Substitutions in an antibody Fv modelled against a ribosomal subunit interface protein

The target is the ribosomal subunit interface protein from the Parcubacteria group.

Target sequence: MYYMQLTIKSTNMELLPDIKVYIEQKFGNLEKFLKRFSGKPIELQVEVGKPSQHHHKGEIFYAEANLILPGKEFRAVNNNYDLRVAIDRVREELARQIVKYKEVRIENRK

Starting Fv, with each chain numbered sequentially: VH: QVQLVQSGAEVKKPGASVKVSCKAFGYTFTKYHIHWVRQAPGQGLEWVGWIMINLGGTRYAQKFQGRVTMTRDTSISTAYMELSRLRSDDTAVYYCARSLSAVSPSSIGYWGQGTMVTVSS VL: DIQMTQSPSSVSASVGDRVTIACQASQSIKVFLNWYQQRPGKAPQLLIYKASNLQSGVPSRFSGSGSGTDFTLTINSLQPEDFATYYCQQVVSYPFTFGGGTKLEIK

The two are predicted to dock like this:
Amino acid sequence: MYYMQLTIKSTNMELLPDIKVYIEQKFGNLEKFLKRFSGKPIELQVEVGKPSQHHHKGEIFYAEANLILPGKEFRAVNNNYDLRVAIDRVREELARQIVKYKEVRIENRK
Amino acid sequence: QVQLVQSGAEVKKPGASVKVSCKAFGYTFTKYHIHWVRQAPGQGLEWVGWIMINLGGTRYAQKFQGRVTMTRDTSISTAYMELSRLRSDDTAVYYCARSLSAVSPSSIGYWGQGTMVTVSS
Amino acid sequence: DIQMTQSPSSVSASVGDRVTIACQASQSIKVFLNWYQQRPGKAPQLLIYKASNLQSGVPSRFSGSGSGTDFTLTINSLQPEDFATYYCQQVVSYPFTFGGGTKLEIK
């Protein structure tokens, strides 16, 4: 069905099913920004985790995503006290980069 | 065993281009990123860019944008970096390097032996 | 570009010493910092990723710490094979800049 392949990895934490589903739903919504690439292969790599296994105060969760297109790659990273917020911010940053990329390409074709 | 084998040393004149190859062994070539990193004689490391082999998605350091092209040929498990309009300050050892893991590609786990590129008149 | 400043640029120490190498970023890179070791005439090798995670096969005498802008690499009980140059690298934003390196020499 979809040409976007999503790969999820966790580091220094268990990837619980509810987090996996959250990632799938949040990043699945990026397809609305990728309509111009419909029919082309796209790969999305997402890692979530902690910097180490032992307890730390502060922003202990991180998220990283790499969105790969033919000829281009976008990347975003974030830390937060709340893993879902880190995931949200990474997704928001990827969306911003995609929009900016499309704006530049449209201008250059004029 | 993971191994990256690079092409041999090159001597070029200013204004020319160089294309360095990096042949991969011992792993599924298409699953990983390849970084390119250079080191001028007696100097530190400088990140040039990377390519995700499967789809050919790339990002380059801005200072090389417009002069560098990273490609691959999956049929022979080989990555390439081409640098054009060479200057004397492009003289360096150029490394190709595979990401440590497929999904978290920013850590560089396996390095080629390096290719010396000398640019002199 | 995010600038990475390493200190000291070189250090001389004896086998068995504890050595600490500092790396400072020009803006917050949170925990997205790697450390590499480069022995003379060799390609670099990964020591530590995400500030404090020891790469498989790296001796436990190596450790990393820090977050934000200030990071350290510590070598406890220095061994002869630790004679090398050490580099930090930020991986938050392109280009993934390295520090200038710290050359560790054995007295």
């Amino acid at each position: 069905m979809y040409y976007m392949q999503l790969t999820i990895k966790s580091t220094n934490m268990e990837l619980l099913p509810d987090i996996k589903v959250y990632i799938e739903q949040k990043f699945g919504n990026l397809e609305k920004f990728l309509k111009r690439f419909s029919g082309k292969p796209i790969e999305l790599q997402v890692e979530v985790g902690k910097p180490s296994q032992h307890h730390h105060k502060g922003e202990i969760f991180y998220a990283e995503a790499n969105l790969i297109l033919p000829g281009k790659e976008f990347r975003a990273v974030n830390n937060n006290y709340d893993l879902r917020v880190a995931i949200d911010r990474v997704r928001e940053e990827l969306a911003r980069q995609i929009v900016k990329y499309k704006e530049v390409r449209i201008e250059n074709r004029k | 065993q993971v191994q990256l084998v690079q092409s041999g040393a090159e001597v070029k004149k200013p204004g020319a281009s160089v294309k360095v190859s990096c042949k991969a062994f011992g792993y599924t070539f298409t699953k990983y990123h390849i970084h390119w990193v250079r080191q001028a004689p007696g100097q530190g490391l400088e990140w040039v860019g990377w390519i995700m082999i499967n789809l050919g998605g790339t990002r380059y350091a801005q200072k090389f944008q417009g002069r560098v092209t990273m490609t691959r040929d999956t049929s022979i498990s080989t990555a390439y970096m081409e640098l054009s309009r060479l200057r004397s300050d492009d003289t360096a050892v150029y490394y190709c390097a595979r990401s440590l893991s497929a999904v978290s590609p920013s850590s560089i786990g396996y390095w080629g032996q390096g290719t010396m590129v000398t640019v002199s008149s | 570009d995010i600038q990475m400043t390493q200190s000291p640029s070189s250090v001389s120490a004896s086998v068995g010493d504890r050595v600490t190498i500092a790396c400072q970023a020009s803006q917050s890179i949170k925990v997205f910092l790697n450390w590499y070791q480069q022995r003379p005439g060799k390609a670099p090798q990964l020591l530590i990723y995400k500030a404090s995670n020891l790469q498989s096969g790296v001796p436990s005498r190596f450790s990393g710490s820090g977050s934000g802008t200030d990071f350290t690499l510590t070598i406890n009980s220095l061994q002869p094979e630790d004679f090398a140059t050490y580099y930090c690298q930020q991986v938050v934003s392109y280009p993934f800049t390295f520090g200038g390196g710290t050359k560790l020499e054995i007295k």

All structures and effects reported here are predictions from a structural model, plausible but not verified by experiment.

Design 1. Light-chain N53H, in CDR-L2, underperforms in silico against the starting Fv, which serves as the template until a design outperforms it. A small amide gives way to a larger imidazole ring. Neither Fv is placed reliably on the target, so contacts cannot explain the difference.

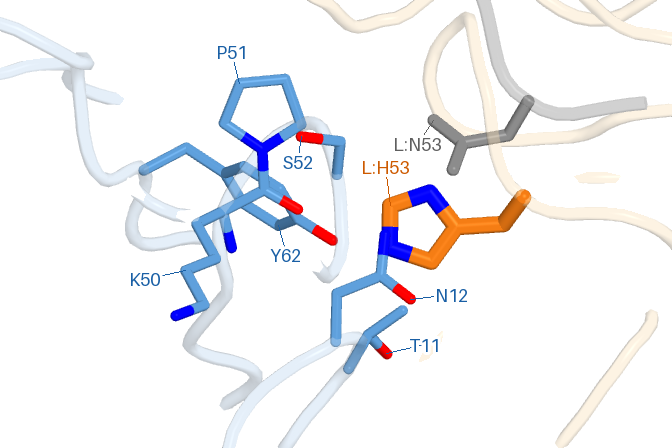
Light-chain N53H near target N12, P51 and Y62, with the old side chain in gray, the new one in orange and target residues in blue. Dashes in these pictures mark polar contacts in a single prediction; the text follows the consensus of the predictions, so the two can differ.

Design 2. With heavy-chain S106H, predicted binding is weaker than for the template. Histidine needs more room in CDR-H3 than serine, but the binding mode is uncertain with either residue, and no particular clash can be identified.

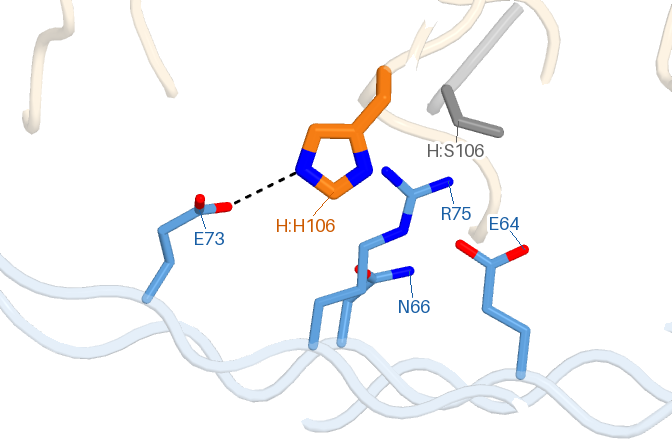
Heavy-chain S106H with target E64, N66, E73 and R75.

Design 3. Heavy-chain S106Y gives a poorer predicted binder. Tyrosine retains a hydroxyl but holds it much farther from the CDR-H3 backbone, at the end of an aromatic ring. The complex remains too ill-defined to show what either hydroxyl meets.

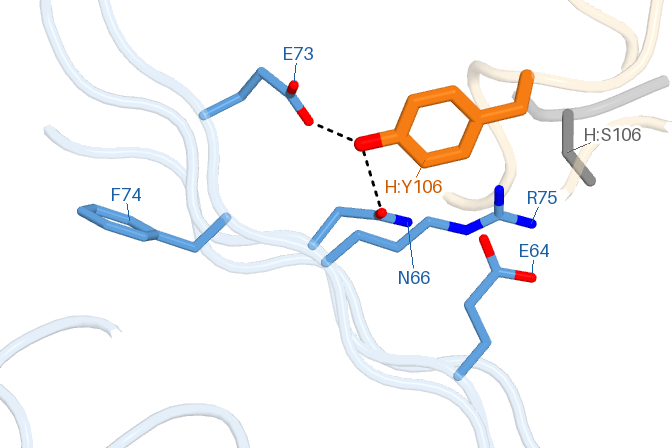
Heavy-chain S106Y with target E64, N66 and E73 to R75.

Design 4. The combination heavy-chain S106G/light-chain V92I is computed to be unfavorable. It removes a side chain from CDR-H3 and enlarges one in CDR-L3, without yielding a dependable model of the interface. The two effects cannot be separated, although every design that replaces heavy-chain S106 so far falls behind the template.

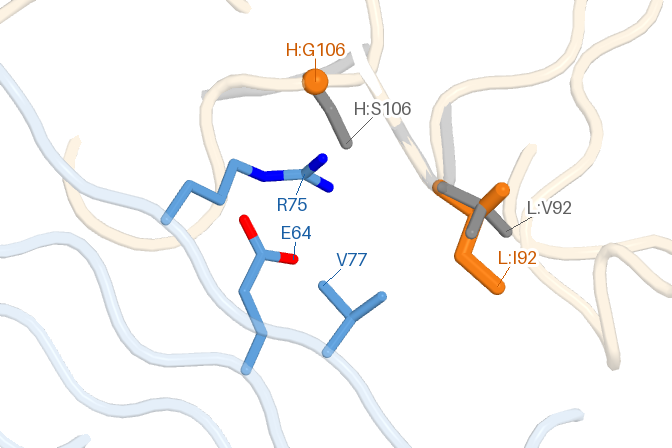
Heavy-chain S106G/light-chain V92I with target E64, R75 and V77.

Design 5. Light-chain K50N weakens predicted binding. A long, positively charged side chain in CDR-L2 becomes a short, neutral one. The charge may matter, but with neither Fv convincingly docked, no target partner can be assigned to it here.

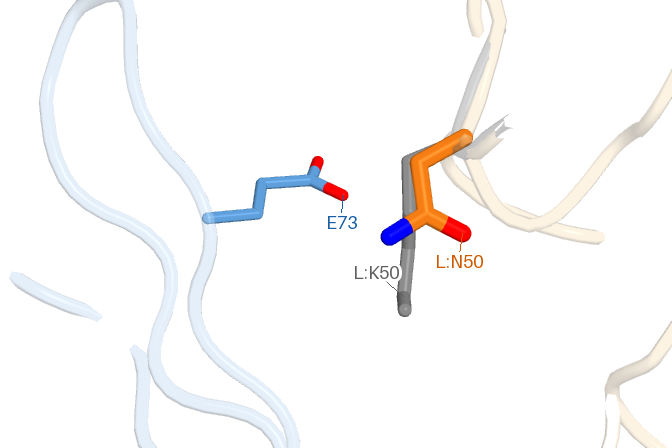
Light-chain K50N with target E73, the template superimposed on the new pose.

Design 6. Heavy-chain S104Q/light-chain Y94N underperforms the template in silico. CDR-H3 gains a longer polar side chain while CDR-L3 loses an aromatic ring. The orientation on the target stays unresolved, and either substitution could be responsible.

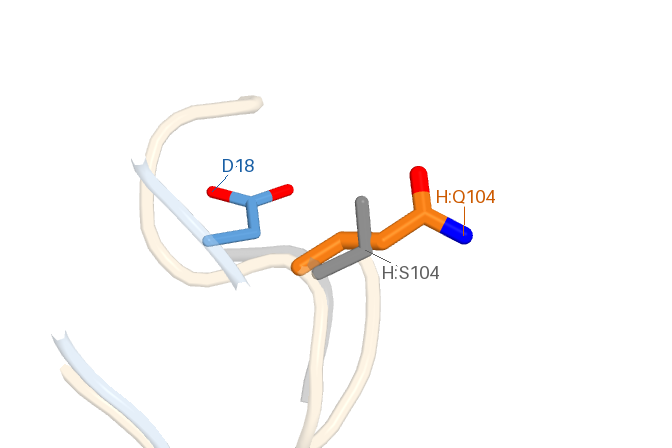
Heavy-chain S104Q with target D18, the template superimposed on the new pose.

Design 7. Heavy-chain T58Y/R59N is a poorer predicted binder than the template. These adjacent CDR-H2 substitutions add aromatic bulk and remove a positive charge. There are no trustworthy contacts from which to judge their separate effects.

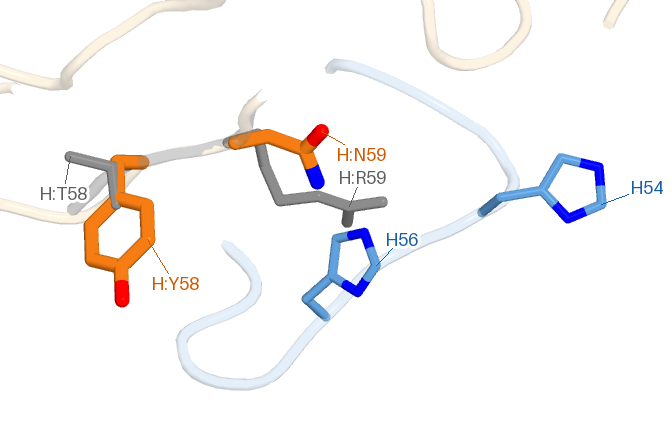
Heavy-chain T58Y/R59N with target H54 and H56, the template overlaid on the new pose.

Design 8. Heavy-chain R59L, made alone, is computed to be unfavorable. Placement on the target is again uncertain. Loss of the arginine is common to this design and the previous one, which suggests that its charge or reach is useful. The starting Fv remains the template.

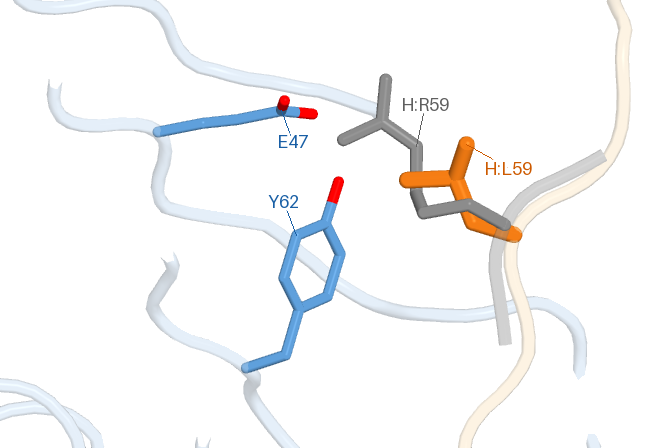
Heavy-chain R59L with target E47 and Y62, the template overlaid on the new pose.

Design 9. Heavy-chain M52Y outperforms the starting Fv in silico and becomes the template. Whereas the methionine has no reliably modelled partners, the CDR-H2 tyrosine hydrogen-bonds to target E43 and lies against target E43 and I68, both strand residues. Tyrosine plausibly suits this mixed surface because its ring covers nonpolar atoms while its hydroxyl can donate a hydrogen bond to a carboxylate, which a methionine side chain cannot do.

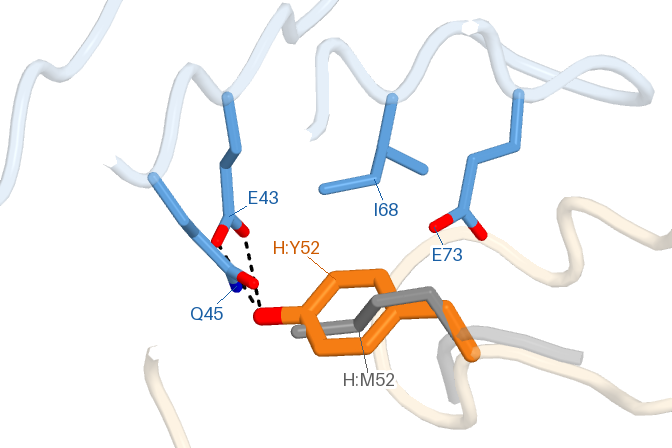
Heavy-chain M52Y with target E43, Q45, I68 and E73.

Design 10. Heavy-chain L55A leaves predicted binding about the same and is not carried forward. The CDR-H2 leucine rests against target P41, E43 and I68, whereas alanine only grazes target I68 and L69. The leucine's packing therefore appears to contribute little, showing that a visible contact need not be an important one.

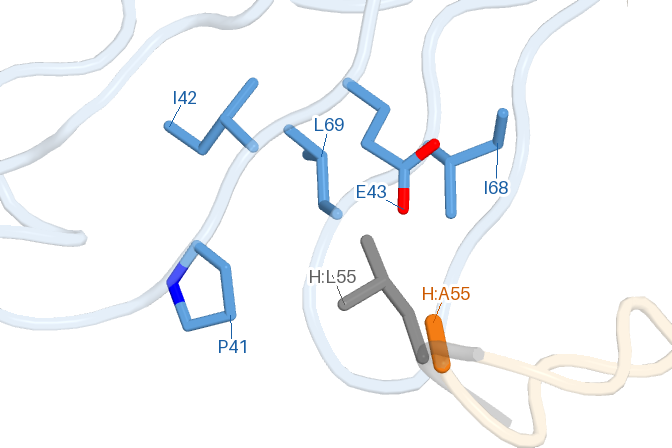
Heavy-chain L55A with target P41, E43, I68 and L69.

Design 11. With light-chain K50S, predicted binding is far weaker, and the lysine is retained. In the template it forms salt bridges with target E47 and E64 and lies along target Y62. With serine, the model no longer settles on a binding mode. Serine, like the asparagine of design 5, lacks both the charge and the length of lysine, so both outcomes are consistent with this acidic patch favoring a long, cationic side chain.

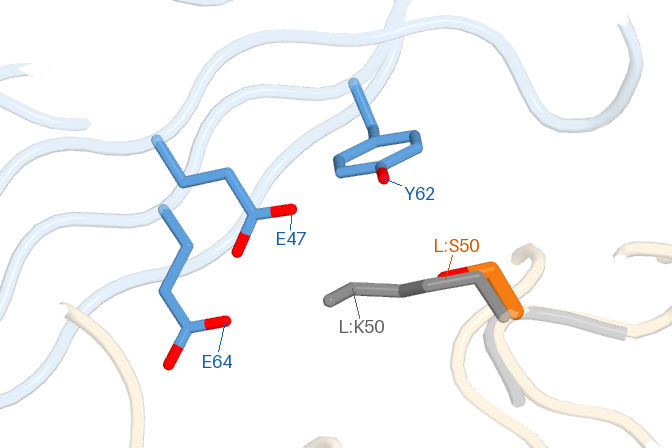
Light-chain K50S with target E47, Y62 and E64.

Design 12. Light-chain V31F is computed to be roughly neutral, and the template stands. The CDR-L1 valine contacts target P51 and Y62, while phenylalanine keeps P51 and exchanges Y62 for target N79. Elsewhere, light-chain F32 loses its packing against target N78, and the light-chain V92 backbone loses its hydrogen bond to target R75. The larger ring seems to redistribute contacts without net benefit.

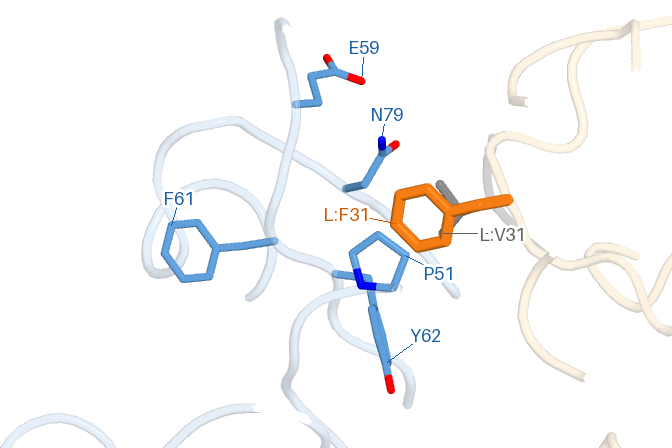
Light-chain V31F with target P51, Y62 and N79.

Design 13. Heavy-chain G56S performs on a par with the template in silico and is not adopted. The CDR-H2 glycine only brushes target loop residue G71, and serine makes similarly marginal contact with target G71 and K72. Heavy-chain R59 gains a hydrogen bond to the target E73 backbone, while the light-chain V92 backbone loses its bond to target R75. These changes may offset each other.

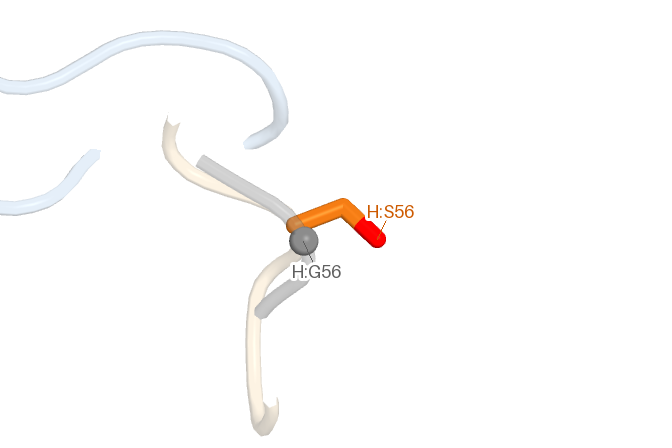
Heavy-chain G56S, with no target residue near enough to be drawn.

Design 14. Heavy-chain G57V gives a far better predicted binder, which becomes the template. Glycine merely skims target I68, L69 and G71 to E73, whereas valine sits against target I68 and K72. Its branched side chain probably fills a space between the isoleucine and the aliphatic stem of the lysine. The interface also shifts: heavy-chain R59 gains a salt bridge with target E73 and a hydrogen bond to its backbone, and heavy-chain S101 meets target K9. Meanwhile, heavy-chain H33 loses its hydrogen bond and packing with target E73, and heavy-chain W50 loses its packing with target R75. The improvement may reflect this rearrangement as well as the valine's own contacts.

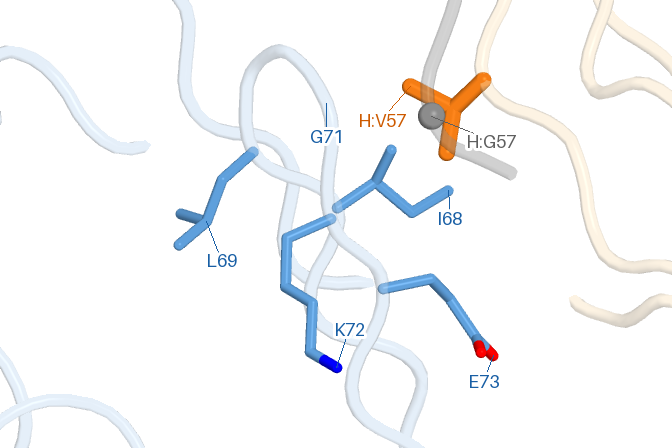
Heavy-chain G57V with target I68, L69 and G71 to E73.

Design 15. For heavy-chain H33R/light-chain V91G, predicted binding is stronger, and both substitutions are kept. In CDR-H1, histidine scarcely reaches target Q45 and I68, while the longer arginine hydrogen-bonds to Q45. In CDR-L3, position 91 bonds to target R75 through its backbone, so that interaction survives removal of the side chain. Heavy-chain P105 gains packing against target R75. In exchange, heavy-chain S106 loses a hydrogen bond to target E64, and light-chain N53 loses its packing and backbone-to-backbone bond with target P51. The new arginine contact is a plausible contributor, but neither substitution is tested alone.

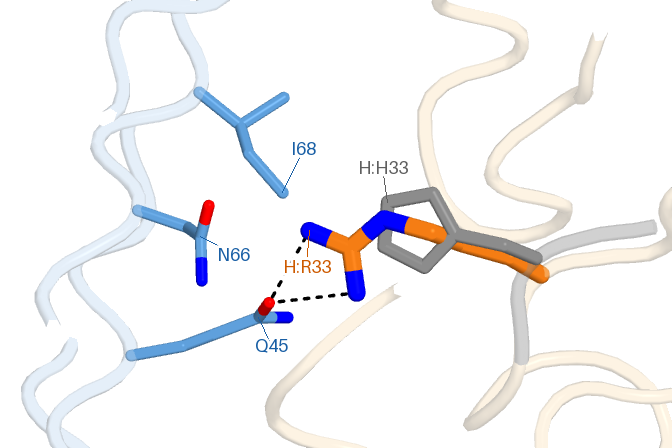
Heavy-chain H33R with target Q45, N66 and I68.

Design 15 ranks highest in the series, carrying heavy-chain H33R/M52Y/G57V and light-chain V91G. Its predicted binding is far stronger than that of the starting Fv, and its interface is modelled with confidence.

Final Fv: VH: QVQLVQSGAEVKKPGASVKVSCKAFGYTFTKYRIHWVRQAPGQGLEWVGWIYINLGVTRYAQKFQGRVTMTRDTSISTAYMELSRLRSDDTAVYYCARSLSAVSPSSIGYWGQGTMVTVSS VL: DIQMTQSPSSVSASVGDRVTIACQASQSIKVFLNWYQQRPGKAPQLLIYKASNLQSGVPSRFSGSGSGTDFTLTINSLQPEDFATYYCQQGVSYPFTFGGGTKLEIK

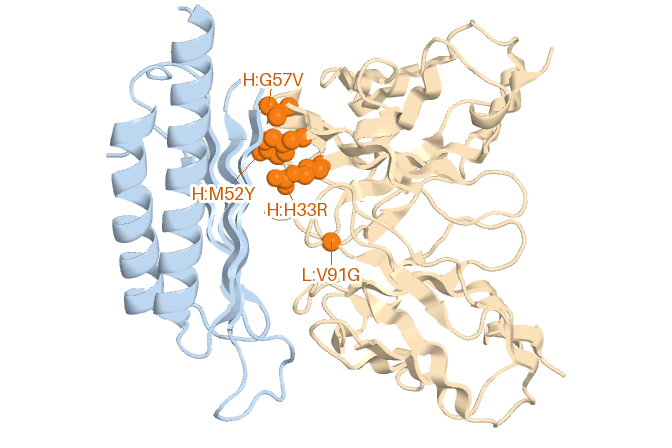
The final complex, with the target in pale blue, the Fv in pale orange and side chains that differ from the start as orange spheres.

The predictions favor a binder that covers target I68 with nonpolar groups and supplies partners for the target's glutamates. The best-supported choices are a hydrogen-bonding aromatic at heavy-chain 52, facing target E43 and Q45, a compact hydrophobic residue at heavy-chain 57, facing target I68 and K72, and lysine at light-chain 50, facing target E47 and Y62. Arginine is also favored at heavy-chain 59, opposite target E73. Arginine at heavy-chain 33 and glycine at light-chain 91 are supported only as a pair.

In the final model, heavy-chain V103, S104 and P105 extend the interface across the target's strands, light-chain F32 covers target Y62 and V77, and light-chain Y94 and the CDR-L3 backbone engage target R75, although no design isolates these contributions. The substitutions tried at heavy-chain 55 and 56 and light-chain 31 make little computed difference. The predictions argue most strongly against short, neutral residues at light-chain 50. On the less certain evidence of the starting template, they also disfavor removing the charge at heavy-chain 59, adding a ring at heavy-chain 106 and placing histidine at light-chain 53.